# Substitutions in a minibinder against phosphinothricin acetyltransferase

The target is bacterial phosphinothricin acetyltransferase.

Target sequence: MSTIEIRPAVAADAARICAIYNPYIASTTITFEEAPVAEMEMARRILDVNEAGLTWLVADLGGEIIGYAYATRWRARPAYHHSVESTIYLDPEASGHGVGERLYRRLLDELHSRGLRAVIAGIAQPNARSVALHERLGFKKVAHFTEVGFKLGQWVDVAYWQLMLPGDRPQQSHSL

Starting binder sequence: MTRDEIKSLIAILERELEAVRRSPDARSAAARRAINSLVAQIVLLYRRLRELDDDDRRNDDRSH

The two are predicted to dock like this:
């Protein structure tokens, strides 16, 4: 029986990541993208995350990717350098408690080791499962934007959760 | 490279990628390395096309 391996994504993982993500695009308001993402565009996104000094992780069950999580810069201006937005998607067919939590904890550990401080997650509402996952991980709700999205004929709220990574030190080195 | 040259090379690499994926050994370690290399090369070429498109938009945005 194969065990789940959480590992860095590589460009070749892009096709499987699209297979997880594109159904969410087509059928849900969980993402605000409206057109399916092509394999090469997904591969570019993976490489861009790595080039930014961040990380993209996949949950790999016997060669089959069943989920992924990654971070991107939260905002472009340099003062935001220590703040990231986190994203997680799971294959809906991947039942089993804790895959999402295991993947996300590993992402948070990697972000902590890279000196990041604030992790911000935008969650289209309603999404009780995602909210519960984030709150179990210690995220706190910090904002709620009413009807900022429109998709599938619906006005959609987005709310934000924030986690401050454990680390009791201001990072004193701020090389630009 | 010109836009047309980049597109031609992408087409060649995409055909090569398809061939590796259709091979009986597509799940081998060697095939997985080849797929990763081909995908990475194609991504870099699409990045160049995007840069050319961004340059064109920047030039057009200076007008009236």
């Amino acid at each position: 029986m194969s065990t789940i391996e959480i590992r860095p994504a590589v460009a070749a993982d892009a096709a499987r990541i699209c297979a997880i993500y594109n159904p969410y695009i087509a059928s849900t308001t969980i993402t605000f993208e409206e057109a399916p993402v092509a394999e090469m565009e997904m591969a570019r996104r993976i490489l861009d995350v790595n080039e930014a000094g961040l990380t993209w992780l996949v949950a790999d069950l016997g060669g089959e990717i069943i989920g992924y999580a990654y971070a991107t810069r939260w905002r472009a201006r340099p003062a935001y350098h220590h703040s990231v937005e986190s994203t997680i998607y799971l294959d809906p067919e991947a039942s089993g408690h804790g895959v999402g939590e295991r993947l996300y904890r590993r992402l948070l550990d990697e972000l902590h080791s890279r000196g990041l401080r604030a992790v911000i997650a935008g969650i289209a509402q309603p999404n009780a499962r995602s909210v519960a996952l984030h709150e179990r991980l210690g995220f706190k709700k910090v904002a709620h934007f009413t009807e900022v999205g429109f998709k599938l004929g619906q006005w959609v709220d987005v709310a934000y959760w924030q986690l401050m990574l454990p680390g009791d030190r201001p990072q004193q080195s701020h090389s630009l | 490279m010109t836009r047309d040259e980049i597109k031609s090379l992408i087409a060649i690499l995409e055909r090569e990628l398809e061939a590796v994926r259709r091979s009986p050994d597509a799940r081998s370690a060697a095939a997985r390395r080849a797929i990763n290399s081909l995908v990475a090369q194609i991504v870099l070429l699409y990045r160049r096309l995007r840069e050319l498109d961004d340059d064109d938009r920047r030039n057009d945005d200076r007008s009236h």

All structures and outcomes here are computed predictions, not measurements.

## Trial 1: R21F, V39L and I42L

Here's what R21F, V39L and I42L do to this binder: they lower its predicted affinity. In the parent sequence, R21 on the first helix forms a salt bridge with target E39. On the second helix, V39 and I42 rest against target M40, with V39 also touching target A11.

The variant has no reliable modelled pose. Phenylalanine cannot keep the salt bridge, and the leucines may fit less well, but these effects cannot be separated. The parent sequence stays.

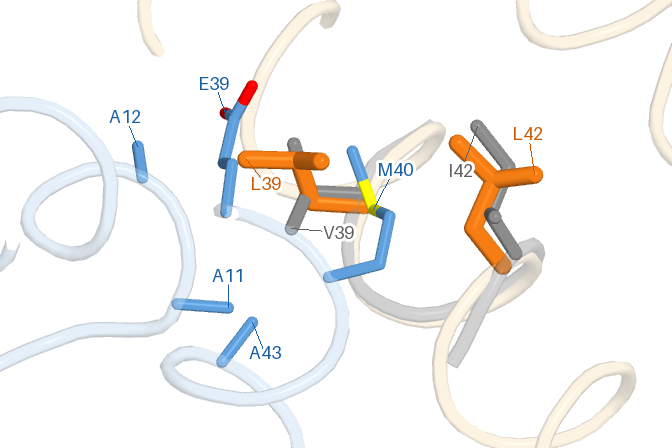
V39L and I42L overlaid on the parent pose near target A11 and M40, with old side chains gray, new ones orange and target residues blue. In every panel, a dashed line is a polar contact in that particular model; the text goes by what most predictions agree on, which may be fewer bonds.

## Trial 2: R21I and N36I

The thing to know about R21I with N36I is that it weakens the predicted interaction. The binder's N36, on the second helix, lies against target V10 and A12 and hydrogen-bonds to the backbone of target A11 and A12. Isoleucine's side chain can supply neither those bonds nor R21's charge, which may be why no dependable pose emerges. Both substitutions are dropped.

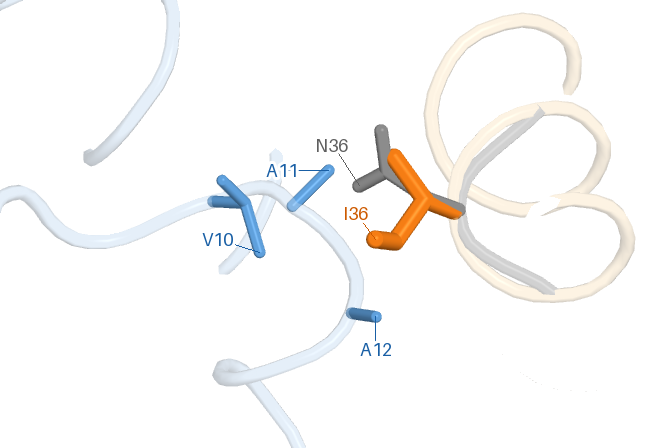
N36I overlaid on the parent pose beside target V10, A11 and A12.

## Trial 3: A40K and V43M

Swapping in A40K and V43M is expected to leave a weaker binder. On the second helix, A40 only grazes target A11, while V43 nestles against target A43, R44 and L47. The variant cannot be placed with confidence. Methionine may be too long for valine's spot, and lysine adds positive charge to an arginine-rich helix. Neither is kept.

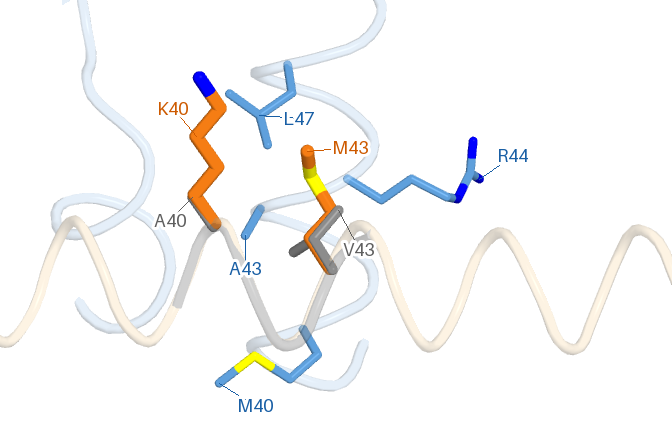
V43M and A40K overlaid on the parent pose near target A43, R44 and L47.

## Trial 4: L17I and N36D

As far as predicted binding goes, L17I with N36D is detrimental. L17, on the binder's first helix, only brushes target M40. At binder position 36, aspartate keeps asparagine's shape but adds a charge and loses the amide that can donate hydrogen bonds. That is a plausible reason for the uncertain pose, though L17I may contribute. The parent sequence stands.

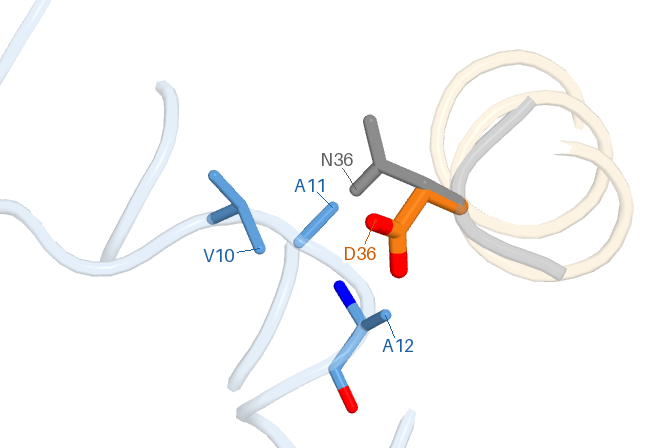
N36D overlaid on the parent pose beside target V10, A11 and A12.

## Trial 5: Y46S and R50Q

Here's what Y46S and R50Q do to this binder: they keep predicted affinity about the same. Late in the second helix, Y46 leans on target M40, and R50 sits near the similarly charged target R44. Neither replacement keeps a steady contact. Lost packing and relieved repulsion may cancel, or both may matter little. The pair is not carried forward.

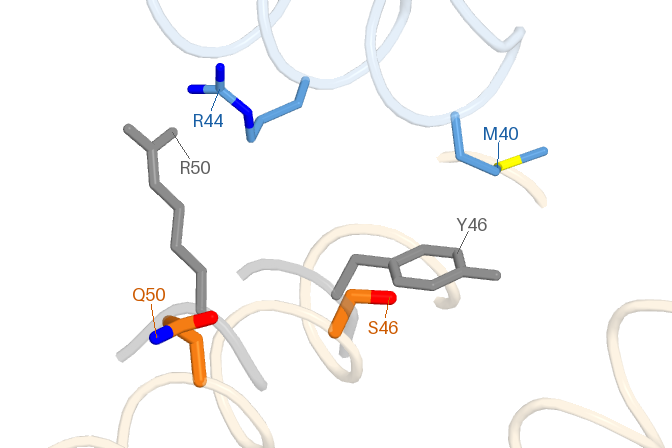
Y46S and R50Q with target M40 and R44.

## Trial 6: R27V, N36M and V43Y

The thing to know about R27V, N36M and V43Y is that together they weaken the modelled interaction. Replacing R27, in a binder loop, removes a positive charge near target R16, yet no convincing pose results. Any relief is probably outweighed by losing N36's hydrogen bonds or forcing a ring into V43's space. All three are dropped.

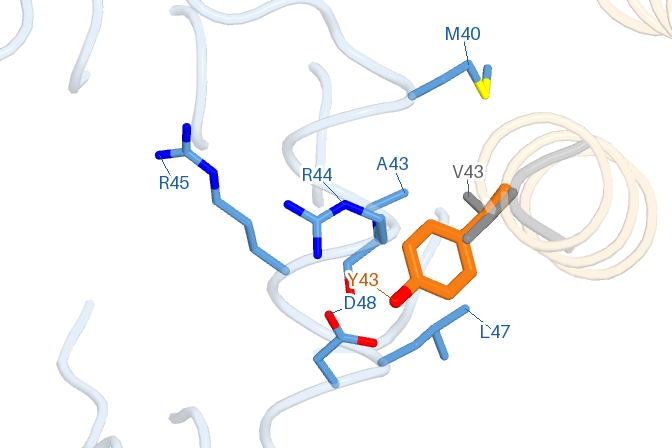
V43Y overlaid on the parent pose near target A43, R44 and L47.

## Trial 7: V39T, I42A and V43E

Swapping in V39T, I42A and V43E gives a weaker predicted binder. All three original side chains make nonpolar contacts on or around target M40. Threonine adds a hydroxyl, alanine shortens the reach and glutamate brings a charge. The variant's placement is unresolved, suggesting that this patch needs to stay hydrophobic and well filled. The parent sequence remains.

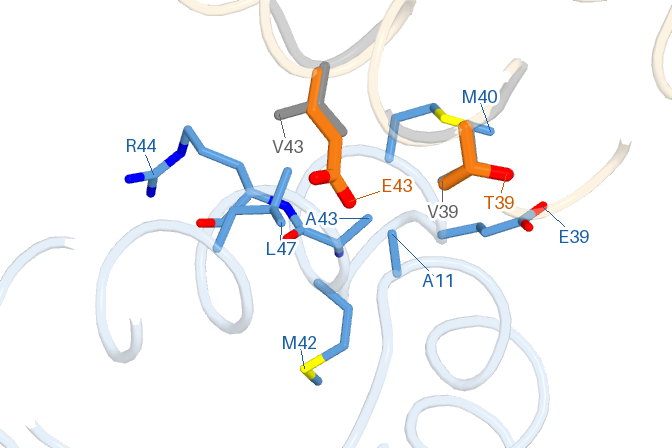
V43E and V39T overlaid on the parent pose near target A11, M40, R44 and L47.

## Trial 8: I12E and A40E

As far as predicted binding goes, I12E with A40E is highly beneficial. Where the binder's A40 hardly reaches target A11, the longer E40 packs against it. Position 12, on the first helix, has no stable target contact before or after.

The added packing may help, as may extra negative charge on an arginine-rich binder. Still, the contacts do not fully explain so large a gain, and neither substitution can take sole credit. This variant becomes the parent sequence.

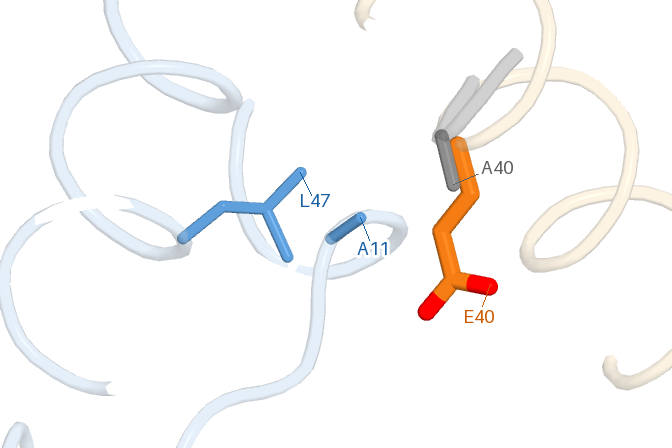
A40E with target A11 and L47.

## Trial 9: E40M and I42L

Here's what E40M and I42L do to this binder: they lower its computed affinity. The new methionine still touches target A11 and the leucine still touches target M40, but the binder's V43 loses its contact with target L47. A small shift in how the helix sits could be responsible, as could the lost charge. The parent sequence keeps E40 and I42.

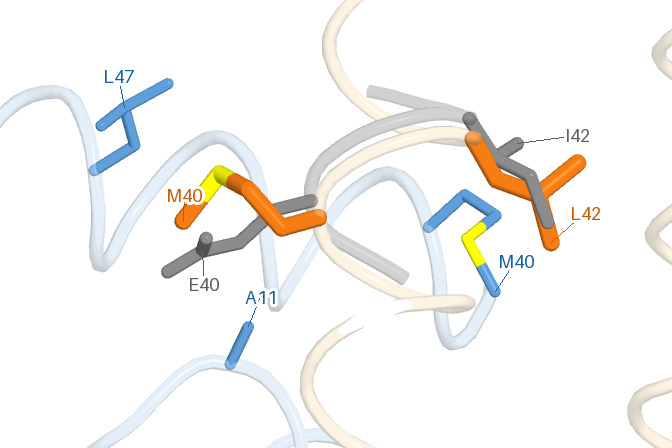
E40M and I42L with target A11, M40 and L47.

## Trial 10: R21N, R27T and V39F

The thing to know about R21N, R27T and V39F is that they greatly weaken the predicted interaction. The binder's R27 has no lasting target contact in the current parent sequence, so the other changes are likelier causes of the unreliable pose. Asparagine cannot form a salt bridge with target E39, and phenylalanine probably crowds target A11 and M40. None is kept.

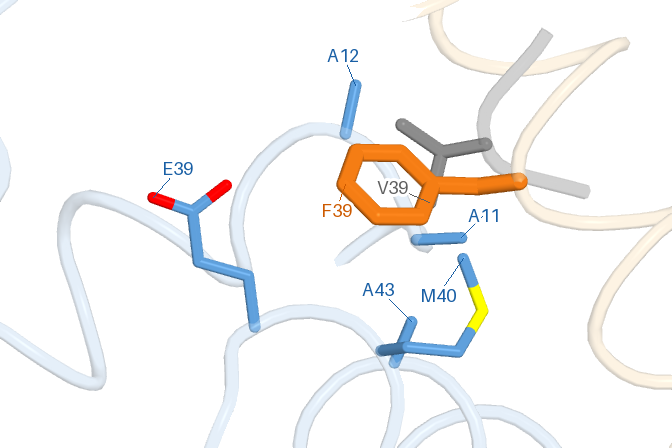
V39F with target A11, E39 and M40.

## Trial 11: N36D and Y46R

Swapping in N36D and Y46R is predicted to leave a far weaker binder. The pose also changes. Binder position 36 leaves target V10, A11 and A12, and the aspartate instead touches target T3 and I4, hydrogen-bonds to the I4 backbone and forms a salt bridge with target R102. Binder position 46 leaves target M40 to lie against target E93 and H97, hydrogen-bonding to H97 and the backbone of E93 and S95.

These new contacts apparently do not make up for the original fit. The parent sequence stays.

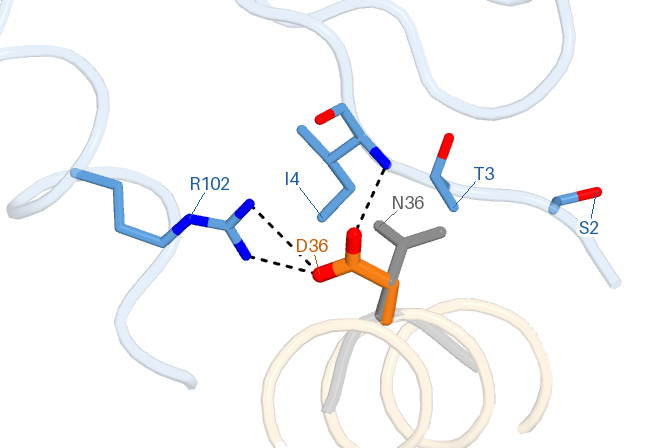
N36D near target T3, I4 and R102, with the old binder overlaid on the new pose.

## Trial 12: L44A, Y46M and R48Q

As far as modelled binding goes, the combination of L44A, Y46M and R48Q is beneficial. All three lie on the binder's second helix, but only position 46 consistently touches the target, where methionine takes over tyrosine's contact with target M40. Its flexible side chain may fit more comfortably, although the other substitutions could help indirectly. All three join the parent sequence.

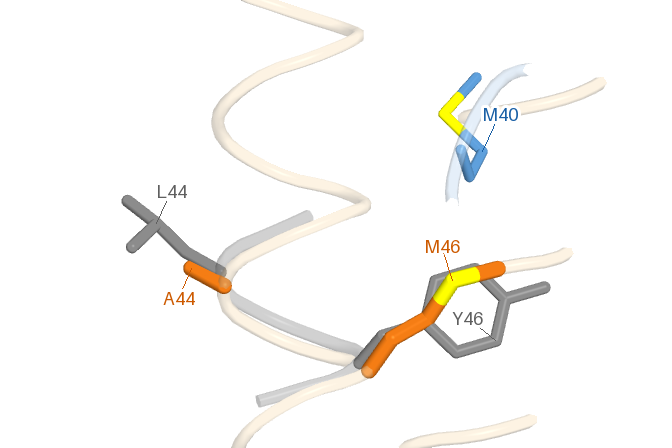
Y46M and L44A with target M40.

## Trial 13: D4A and H64N

Here's what D4A and H64N do to this binder: they leave predicted affinity essentially unchanged. D4 sits early in the first helix and H64 ends the tail. Neither position holds a steady target contact before or after, which likely explains the result. The parent sequence is retained.

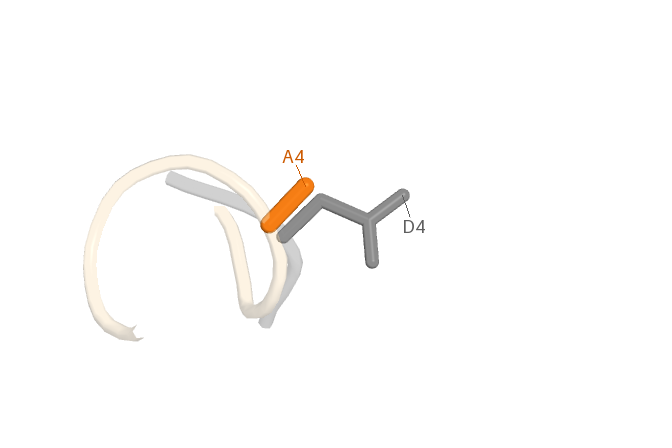
D4A, with no target residue close enough to be drawn.

## Trial 14: L17I and R21Y

The thing to know about L17I with R21Y is that it sharply weakens the computed interaction. The binder's L17 only skims target M40, but tyrosine removes the charge that pairs R21 with target E39, and no trustworthy pose remains. Every variant replacing R21 fares worse, which points to the salt bridge, though none changes it alone. The pair is dropped.

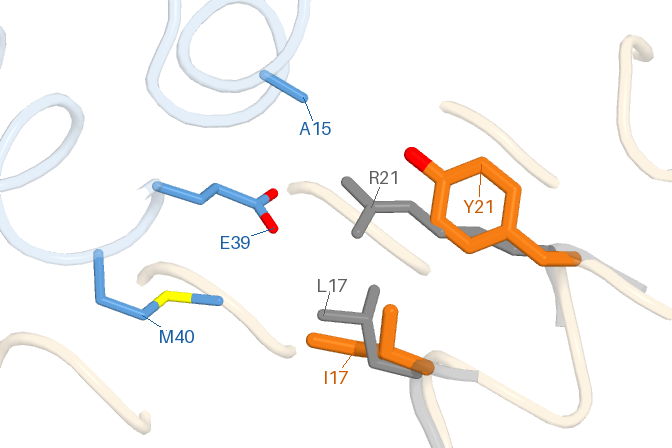
R21Y and L17I overlaid on the parent pose near target A15, E39 and M40.

## Trial 15: N36L, V43W and R47K

Swapping in N36L, V43W and R47K is expected to leave a much weaker binder. R47, on the second helix, forms salt bridges with target D48 and E51, and lysine keeps its charge with less reach. Leucine gives up N36's hydrogen bonds, while tryptophan is probably too bulky for V43's place. Any of these could explain the poorly defined pose, and none is kept.

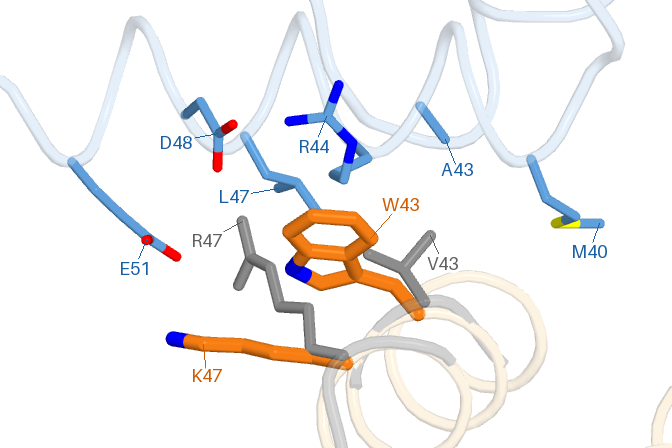
V43W and R47K overlaid on the parent pose near target R44, L47, D48 and E51.

## Trial 16: I35K, V43I and R47L

As far as predicted binding goes, the combination of I35K, V43I and R47L is strongly detrimental. The binder's I35, on the second helix, makes only glancing contact with target A12, and V43I adds little bulk. Leucine, however, cannot pair with target D48 and E51. That loss seems the likeliest reason the pose becomes uncertain, though it is not isolated. The parent sequence stands.

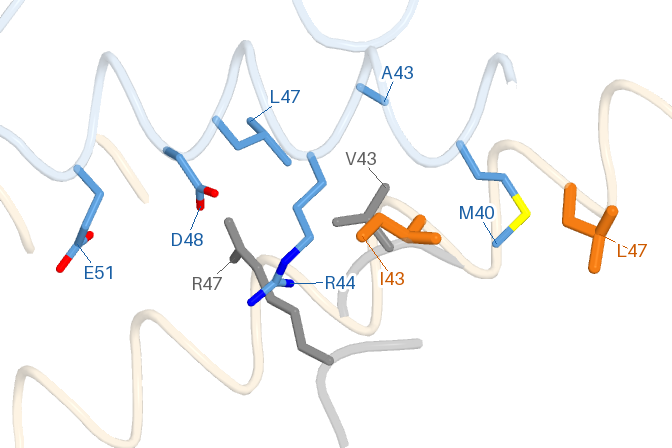
V43I and R47L with target A43, L47, D48 and E51.

## Trial 17: V39L and R50Y

Here's what V39L and R50Y do to this binder: they lower its predicted affinity. Leucine keeps valine's contact with target A11 but trades target M40 for E39. Tyrosine removes the like charge beside target R44 and scarcely touches that residue. Elsewhere, binder E14 gains packing against target M40, and binder E40 against target L47.

These gains apparently fall short, perhaps because valine fits better between target A11 and M40. Neither substitution is kept.

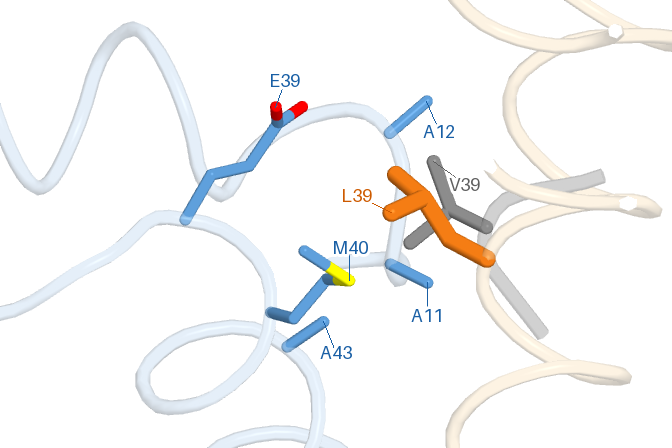
V39L with target A11, E39 and M40.

## The resulting design

The best design comes from trial 12 and carries I12E, A40E, L44A, Y46M and R48Q. Its predicted binding is far better than the starting design's, and its interface is modelled with confidence.

Final binder sequence: MTRDEIKSLIAELERELEAVRRSPDARSAAARRAINSLVEQIVALMRQLRELDDDDRRNDDRSH

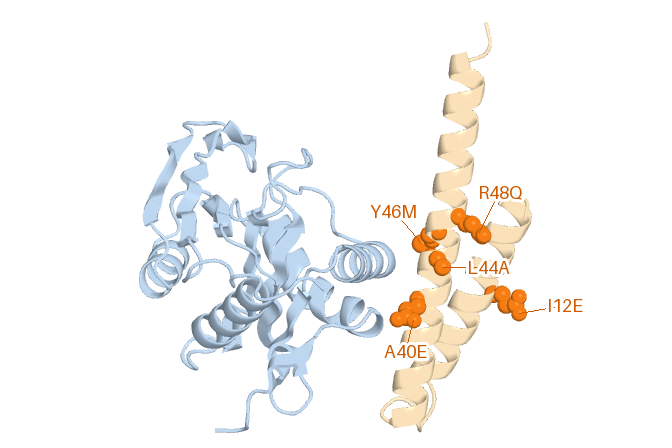
The whole final complex, with the target pale blue, the binder pale orange and side chains that differ from the start as orange spheres.

## What this target wants from a binder

Every trial combines substitutions, so the preferences of single positions are inferences.

The predictions favor a compact hydrophobic patch on the binder's second helix: V39 against target A11 and M40, I42 against target M40, and V43 against target A43, R44 and L47. Around it they favor specific polar partners: N36 for the backbone of target A11 and A12, R21 for target E39, and R47 for target D48 and E51.

The predicted gains come from changes outside that core. They include glutamates at binder positions 12 and 40, and methionine at 46 together with alanine at 44 and glutamine at 48. Binder R50 is tolerated beside target R44 despite their shared charge.

The predictions disfavor larger or polar side chains at binder positions 39 and 43, reshaping I42, replacing the amide of N36, and giving up the arginine at 21 or 47.